Side-chain swaps in a minibinder against a ferritin/DPS domain protein

The binder covers a stretch of helices and loops on a ferritin/DPS domain-containing protein from Planctomycetia, a surface that mixes aromatic and aliphatic side chains with polar and charged ones. All structures and outcomes here are computed predictions, and none has been tested by experiment.

Target sequence: MNNTIDILNRILGIHNASLVAYIKYAEPWVAHGQEEAMALVKDAIEDQERSVKMLGERILDLGGIVQPGAFPLTFTSFHDVSLDYLLNLLLVTQQDDINVIQQCVDSLEADTRDRAIAEEILGNAQAHLETFQEIVAGEAADA

Starting binder, 85 residues: SMVGPMTREQLEELRAKAIAAIEGPDDDDESVEAVFDVLEAHADPAEAEEFVSVARGLVRKRVRTLLKYVVKQVDLYFEYGVPND

This is the structural model for those sequences.
Amino acid sequence: MNNTIDILNRILGIHNASLVAYIKYAEPWVAHGQEEAMALVKDAIEDQERSVKMLGERILDLGGIVQPGAFPLTFTSFHDVSLDYLLNLLLVTQQDDINVIQQCVDSLEADTRDRAIAEEILGNAQAHLETFQEIVAGEAADA
Amino acid sequence: SMVGPMTREQLEELRAKAIAAIEGPDDDDESVEAVFDVLEAHADPAEAEEFVSVARGLVRKRVRTLLKYVVKQVDLYFEYGVPND
């Protein structure tokens, strides 16, 4: 049970300290014609906030305490950049986060509610990466 | 976590001062320093020192962004996990 809480907290910390979470507060420059791409990024931010809520509620139900992780001071260097720059950075950082989340899922006991929650959150993160990849690919094709 | 050692009362103070600095005018250096004082007094010492050092190097717009993130982190603790005294 305590190991489960630690694993769920690690997933929560990755989400809370992610570049996706930070963009809400440090929105990029959106070029003319990129408004729909930015809307998709904002949808991913909202989805990620729902994942954090799901984890927080489950951790509390298990008798744990939320631990949001390290403060992401390195992201202060990414203020006032273009959406294109951030999207390309998101392809890398989101994949890195997904790899750690996958390890967390693999560490949870099979056929448990907690693993099912973590698998749903992993699936959401993977879908967000696919969205970012499609935006980048679509912009390259239109160029 | 930087704010993890703080009590609920200290987190309430941090949140209030952070909001005041976010909402205050660009030249209100005292409101930003009040936030730093709370962090240096009550937060994790190593993380507070790093946070304050980075924040002092930022223009006010970027300090506001960073403080909004501090408020988010405090609010997450309030909802799911601040230990009672």

The binder's helix 4 runs from target Asp80, past Tyr22, Tyr25 and Phe71, to Gly56 and Val66. Helix 3 and two binder loops add contacts with target Phe71, Leu73 and Thr76. Each mutant is made from and compared with the parent, meaning the best design so far.

1. Is Y69S+L76H predicted to bind the target less well than the parent? Yes, far weaker binding is predicted. In the parent's helix 4, Tyr69 lies against target Tyr22, Tyr25, Phe71 and Pro72 and hydrogen-bonds to the Asn16 backbone, while binder Leu76 touches target Val52 and Val66. The mutant cannot be placed reliably on the target. Lost nonpolar packing is a likely cause, but the two swaps cannot be judged separately.

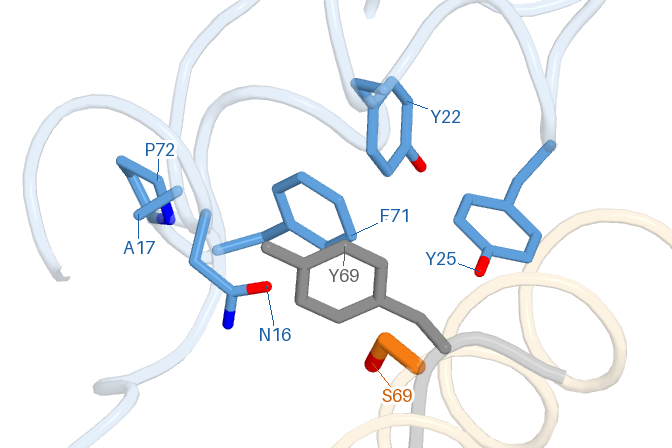
Y69S beside target Asn16, Tyr22, Tyr25 and Phe71, with the old side chain gray, the new one orange and target residues blue. The close-ups each come from a single predicted structure, whose polar contacts are dashed; the discussion ignores those that don't recur across predictions.

2. What is the predicted consequence of V70N for binding? Decline, and a large one. Val70, in binder helix 4, rests on target Phe71, and with asparagine there no dependable bound arrangement emerges. An amide probably fares poorly beside a phenyl ring, which cannot replace the hydrogen bonds it would make with water.

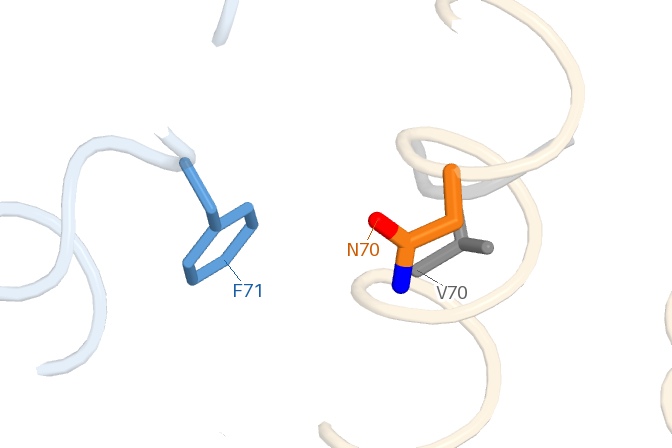
V70N beside target Phe71.

3. True or false: K68R is predicted to make a weaker binder? False; predicted binding barely shifts, and the parent stays. Lysine and arginine at this helix 4 position both lean on target Tyr25. Each offers a long chain with a positive tip, so the ring appears to accept either.

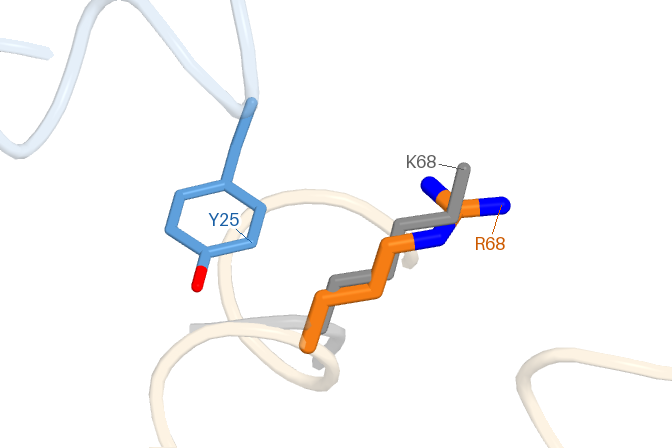
K68R beside target Tyr25.

4. Should R62T+Y80F be expected to bind less well than the parent? No, better binding is expected, and both helix 4 swaps carry forward. Binder Thr62 keeps the arginine's contact with target His79 and adds Thr76. Binder Phe80 covers target Lys53, Gly56, Glu57 and Val66 as tyrosine does, though without the backbone hydrogen bond to Val66. Binder Gln73 also gains a hydrogen bond to the target Gly69 backbone. A closer fit at either end of the helix could be responsible; this mutant isolates neither swap.

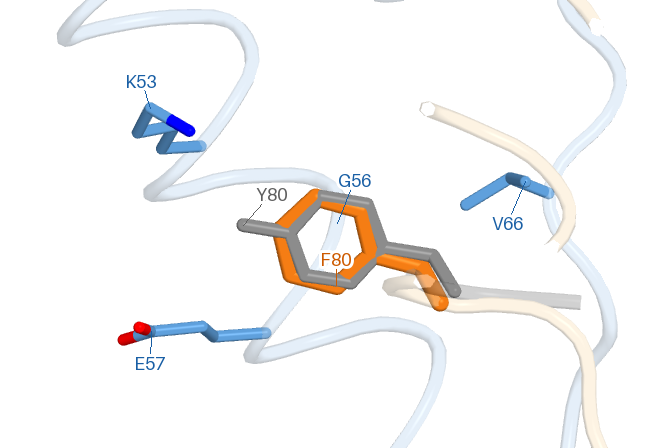
Y80F beside target Lys53, Gly56, Glu57 and Val66.

5. Which verdict describes the modelled effect of Q73N on binding? Improvement, so this becomes the parent. Gln73, in binder helix 4, touches target Pro68 and Phe71 and bonds to the Gly69 backbone. The shorter asparagine keeps Pro68 and hydrogen-bonds to target Asn16 instead. Binder Lys72 gains a bond to the Asn16 backbone, while binder Phe51 loses touch with target Leu73. The polar pairing around Asn16 seems to outweigh the losses.

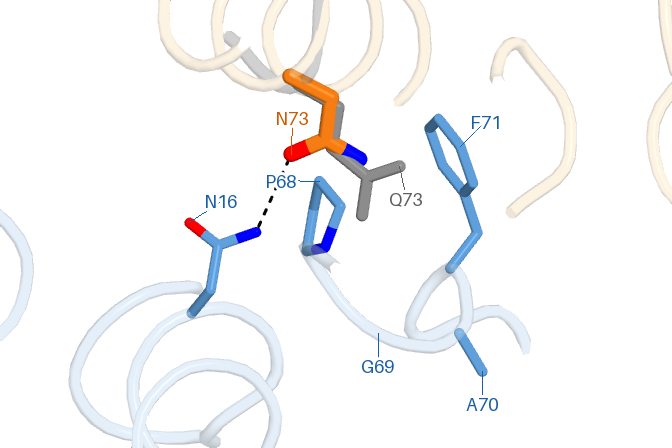
Q73N beside target Asn16, Pro68, Gly69 and Phe71.

6. True or false: L66M+L76M weakens predicted binding? False; computed binding is about the same, and neither helix 4 swap is kept. Binder Met66 retains target Thr76 and trades Leu73 for Phe71, while binder Met76 retains target Pro68 and adds Val66. Binder Met2 and Val70 both lose contact with Phe71. Flexible, nonpolar methionine may be a fair substitute for leucine at both sites, or opposing effects may cancel.

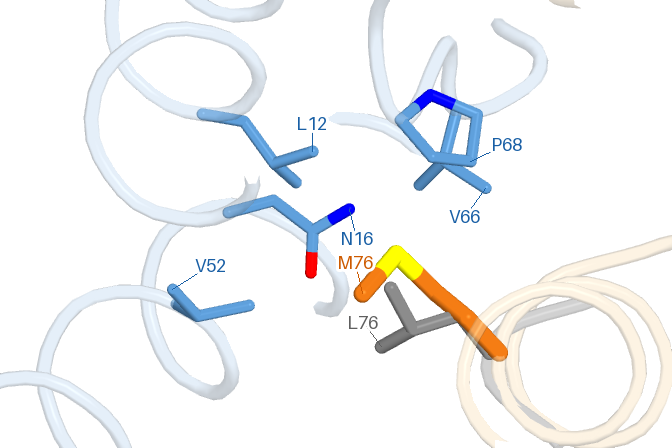
L76M beside target Val52, Val66 and Pro68.

7. Is M2L expected to bind the target less well than the parent? Yes, weaker binding is expected. In the binder's N-terminal loop, either side chain reaches target Phe71, but elsewhere the salt bridge from binder Glu79 to target Lys53 disappears. Branched leucine may seat the loop differently, although the local contacts do not explain the decline.

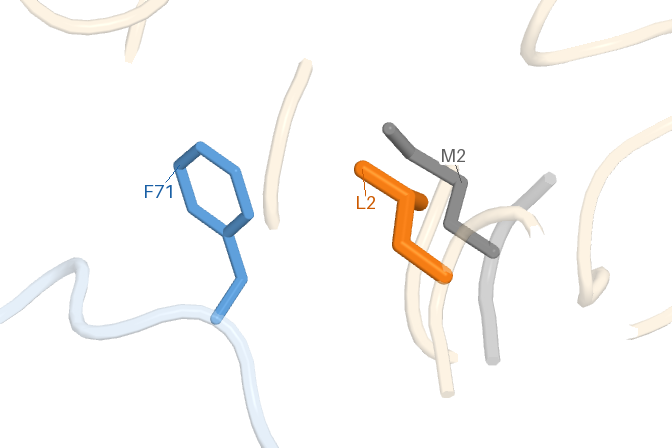
M2L beside target Phe71.

8. What change in binding is predicted for Y69F? None, or nearly so, and the parent keeps tyrosine. Without the hydroxyl, this helix 4 residue loses its hydrogen bonds to the backbone of target Asn16 and Tyr22. The ring still nestles among target Tyr22, Tyr25, Phe71 and Pro72, and adds Ala21. This suggests that packing matters more here than those bonds.

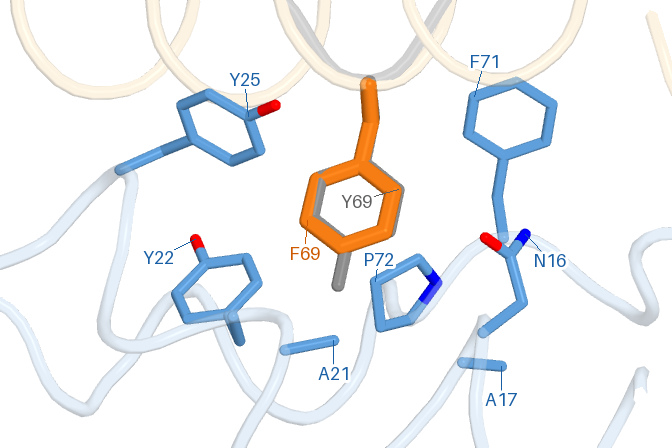
Y69F beside target Asn16, Ala21, Tyr22, Tyr25, Phe71 and Pro72.

9. True or false: F80T is computed to give a weaker binder? True, and by a wide predicted margin. Near the end of binder helix 4, threonine still meets target Gly56 and Val66 but falls short of Lys53 and Glu57. Binder Leu76 gains Val66 as binder Tyr77 loses it, and binder Pro83 leaves target Ile65. Glycine has no side chain, so the surface at Gly56 plausibly suits a broad ring better than a small residue.

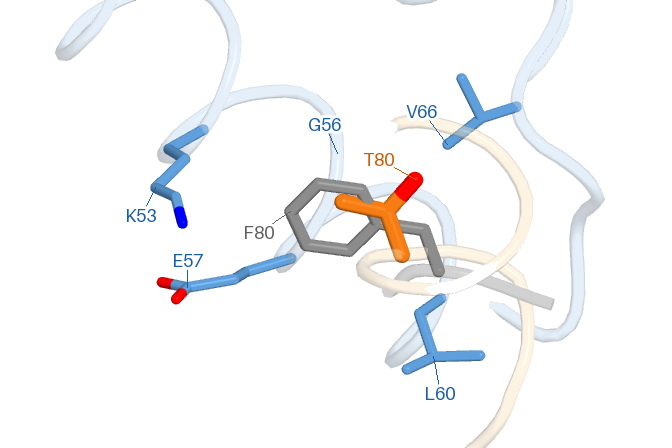
F80T beside target Lys53, Gly56, Glu57 and Val66.

10. Is L66E expected to bind less well than the parent? Yes, much weaker binding is expected. Leu66, in binder helix 4, sits against target Leu73 and Thr76, whereas glutamate touches only Phe71. Binder Met2 and Val70 lose target Phe71 and binder Glu50 loses Leu73, though binder Tyr77 gains target Ile65. The mutant containing Met66 tolerates several of the same losses, which points to a charge in nonpolar surroundings as the likelier problem.

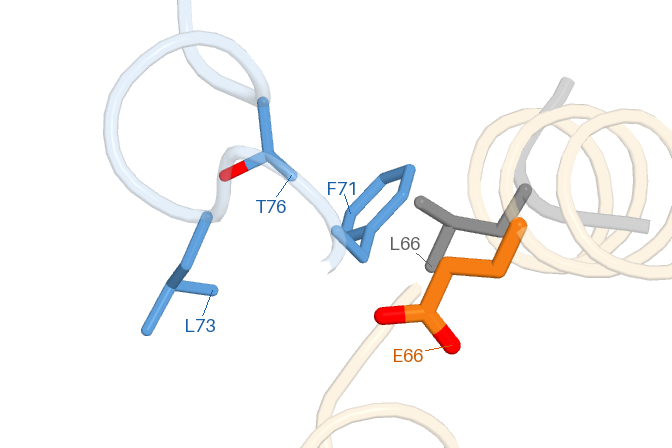
L66E beside target Phe71, Leu73 and Thr76.

11. What verdict sums up the computed effect of T65Y on binding? Decline. Thr65, in binder helix 4, fits against target Tyr22, Tyr25 and His79 and hydrogen-bonds to the Tyr25 backbone. Tyrosine keeps both target tyrosines and reaches Ala26, but gives up His79 and the bond; binder Pro83 also loses target Ile65. The site seems to prefer a compact residue with its hydroxyl near the main chain.

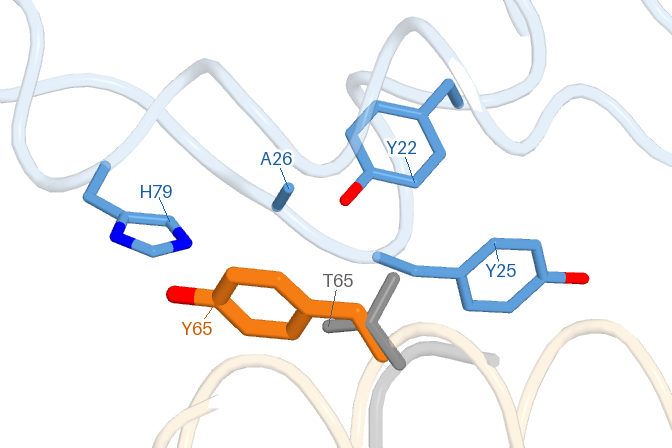
T65Y beside target Tyr22, Tyr25, Ala26 and His79.

12. True or false: K72I+F80N loosens the modelled hold on the target? True, it is predicted to be far weaker. In binder helix 4, Ile72 stays on target Tyr25 but lacks lysine's hydrogen bonds to Asn16, and binder Asn80 retains only target Val66 from the ring's contacts. Binder Tyr77 shifts from Val66 to target Ile65, and the bridge from binder Glu79 to target Lys53 breaks. Both swaps plausibly hurt, in unknown shares.

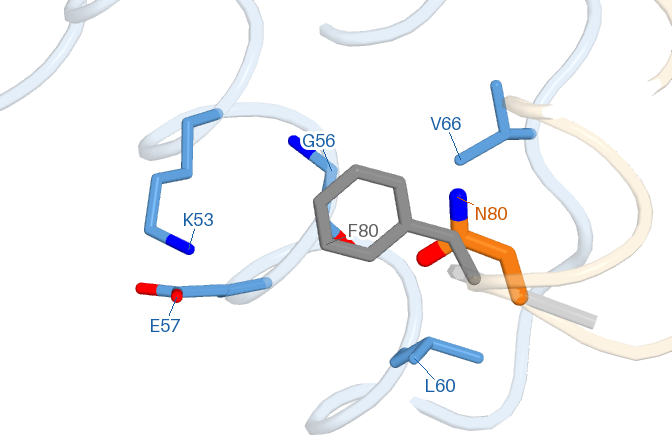
F80N beside target Lys53, Gly56, Glu57 and Val66.

13. Is F80L predicted to bind less well than the parent? Yes, far weaker binding is predicted. Leucine keeps target Gly56 and Val66 and finds Leu60, but misses Lys53 and Glu57. Binder Leu76 takes over from binder Tyr77 against Val66. Being nonpolar is apparently not enough here without the reach and flat face of a ring.

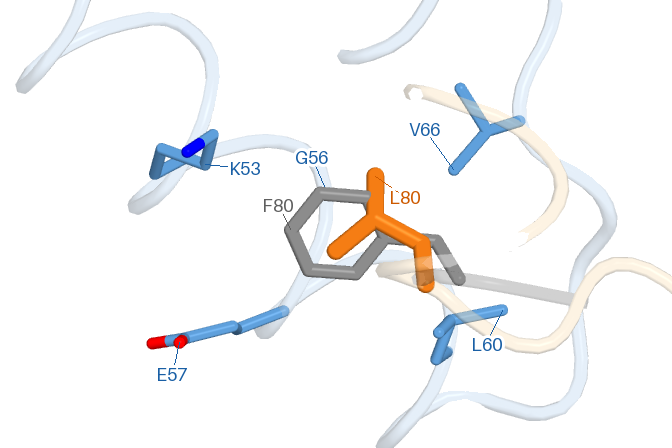
F80L beside target Lys53, Gly56, Glu57, Leu60 and Val66.

14. What does F80Y mean for predicted binding? Decline. Tyrosine covers target Lys53, Gly56, Glu57 and Val66 just as phenylalanine does. However, binder Tyr77 moves from Val66 to target Ile65, binder Pro83 loses Ile65, and binder Glu79 loses its bridge to Lys53. The hydroxyl may disturb how this end of the helix sits, which also suggests that Y80F contributes to the gain in mutant 4.

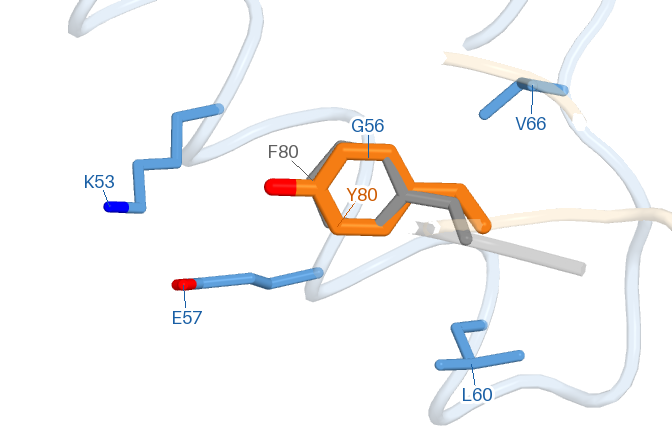
F80Y beside target Lys53, Gly56, Glu57 and Val66.

15. True or false: K61R+Y69M makes predicted binding weaker? False; modelled binding hardly moves, and the parent is unchanged. In binder helix 4, Arg61 preserves the salt bridge to target Asp80. Binder Met69 loses tyrosine's hydrogen bonds but still contacts target Tyr22, Tyr25, Phe71 and Pro72, and binder Leu66 gains Phe71. Unless the swaps offset each other, a sizeable nonpolar side chain seems sufficient at position 69.

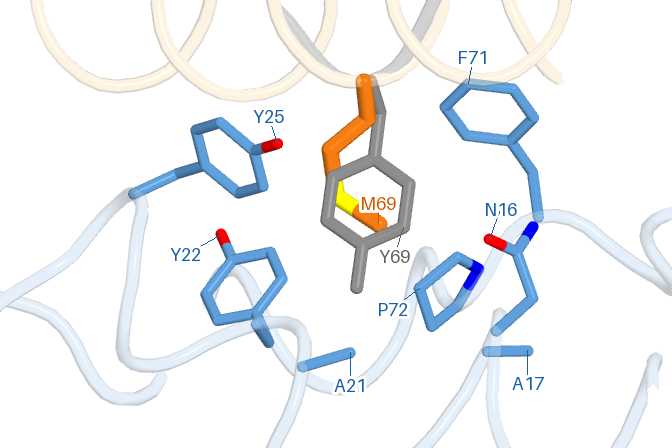
Y69M beside target Tyr22, Tyr25, Phe71 and Pro72.

16. Should K61N be expected to bind less well than the parent? No, comparable binding is expected, and lysine stays. Asparagine at this early helix 4 position gives up the salt bridge to target Asp80 and makes no lasting contact in its place. The bridge probably adds little, as is common when water competes for the charges.

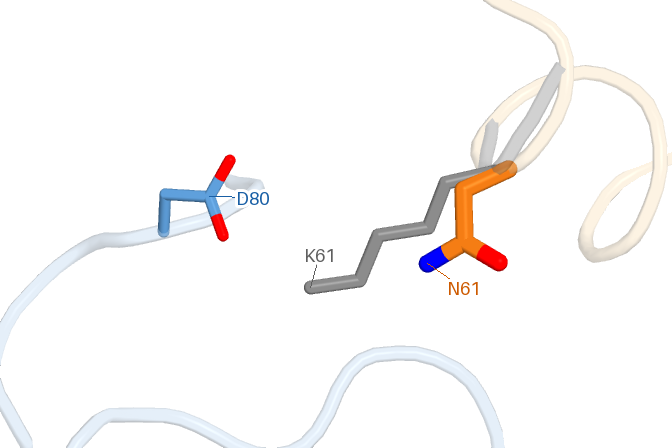
K61N beside target Asp80.

17. Which word captures the predicted consequence of V3L for binding? Improvement, and the swap is kept. Val3, in the binder's N-terminal loop, has no consistent contact with the target, whereas leucine reaches target Phe71. Binder Phe51 also regains target Leu73. The extra carbon appears to extend the nonpolar cover over this patch.

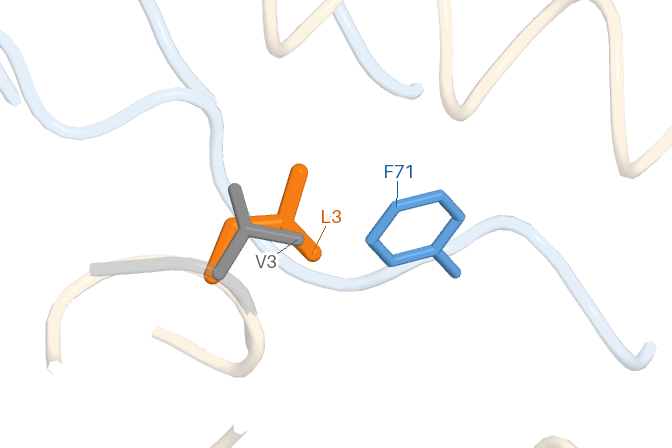
V3L beside target Phe71.

The best design overall is mutant 17, which carries V3L+R62T+Q73N+Y80F. It is predicted to bind far better than the starting binder, with a confidently modelled interface.

Final sequence: SMLGPMTREQLEELRAKAIAAIEGPDDDDESVEAVFDVLEAHADPAEAEEFVSVARGLVRKTVRTLLKYVVKNVDLYFEFGVPND

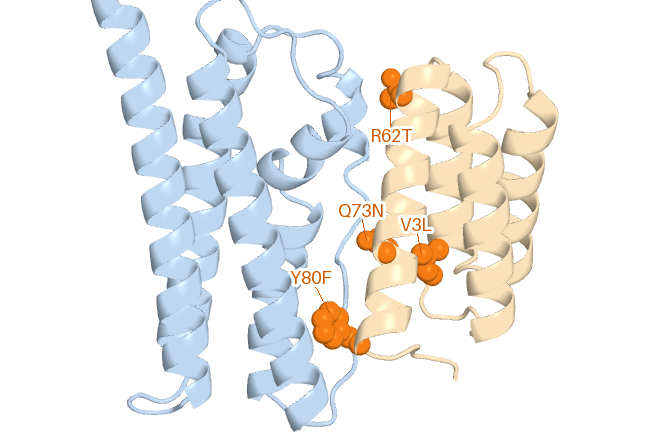
The whole final complex, with the target pale blue, the binder pale orange and the side chains that differ from the start as orange spheres.

The predictions favor a binder that surrounds target Phe71 and Leu73 with nonpolar side chains. Binder Met2, Leu3, Phe51, Val54, Leu66 and Val70 do this, and Tyr69 links that patch to target Tyr22 and Tyr25. Binder position 69 seems to need nonpolar bulk, with phenylalanine tolerated and methionine also tolerated in a paired swap. Binder position 80 is stricter: phenylalanine does best over target Gly56 and Val66, with tyrosine behind it.

Among polar contacts, the predictions favor binder Thr65 against the target Tyr25 backbone, and binder Asn73, alongside Lys72, at target Asn16. Binder Thr62 belongs to the best design but is never tested alone. Binder position 68 accepts arginine, and the salt bridge from position 61 looks dispensable.

The same predictions argue against glutamate at binder position 66, asparagine at 70, tyrosine at 65 and leucine at 2. They also disfavor giving up the ring at 80, since every mutant without it is predicted to bind far more weakly.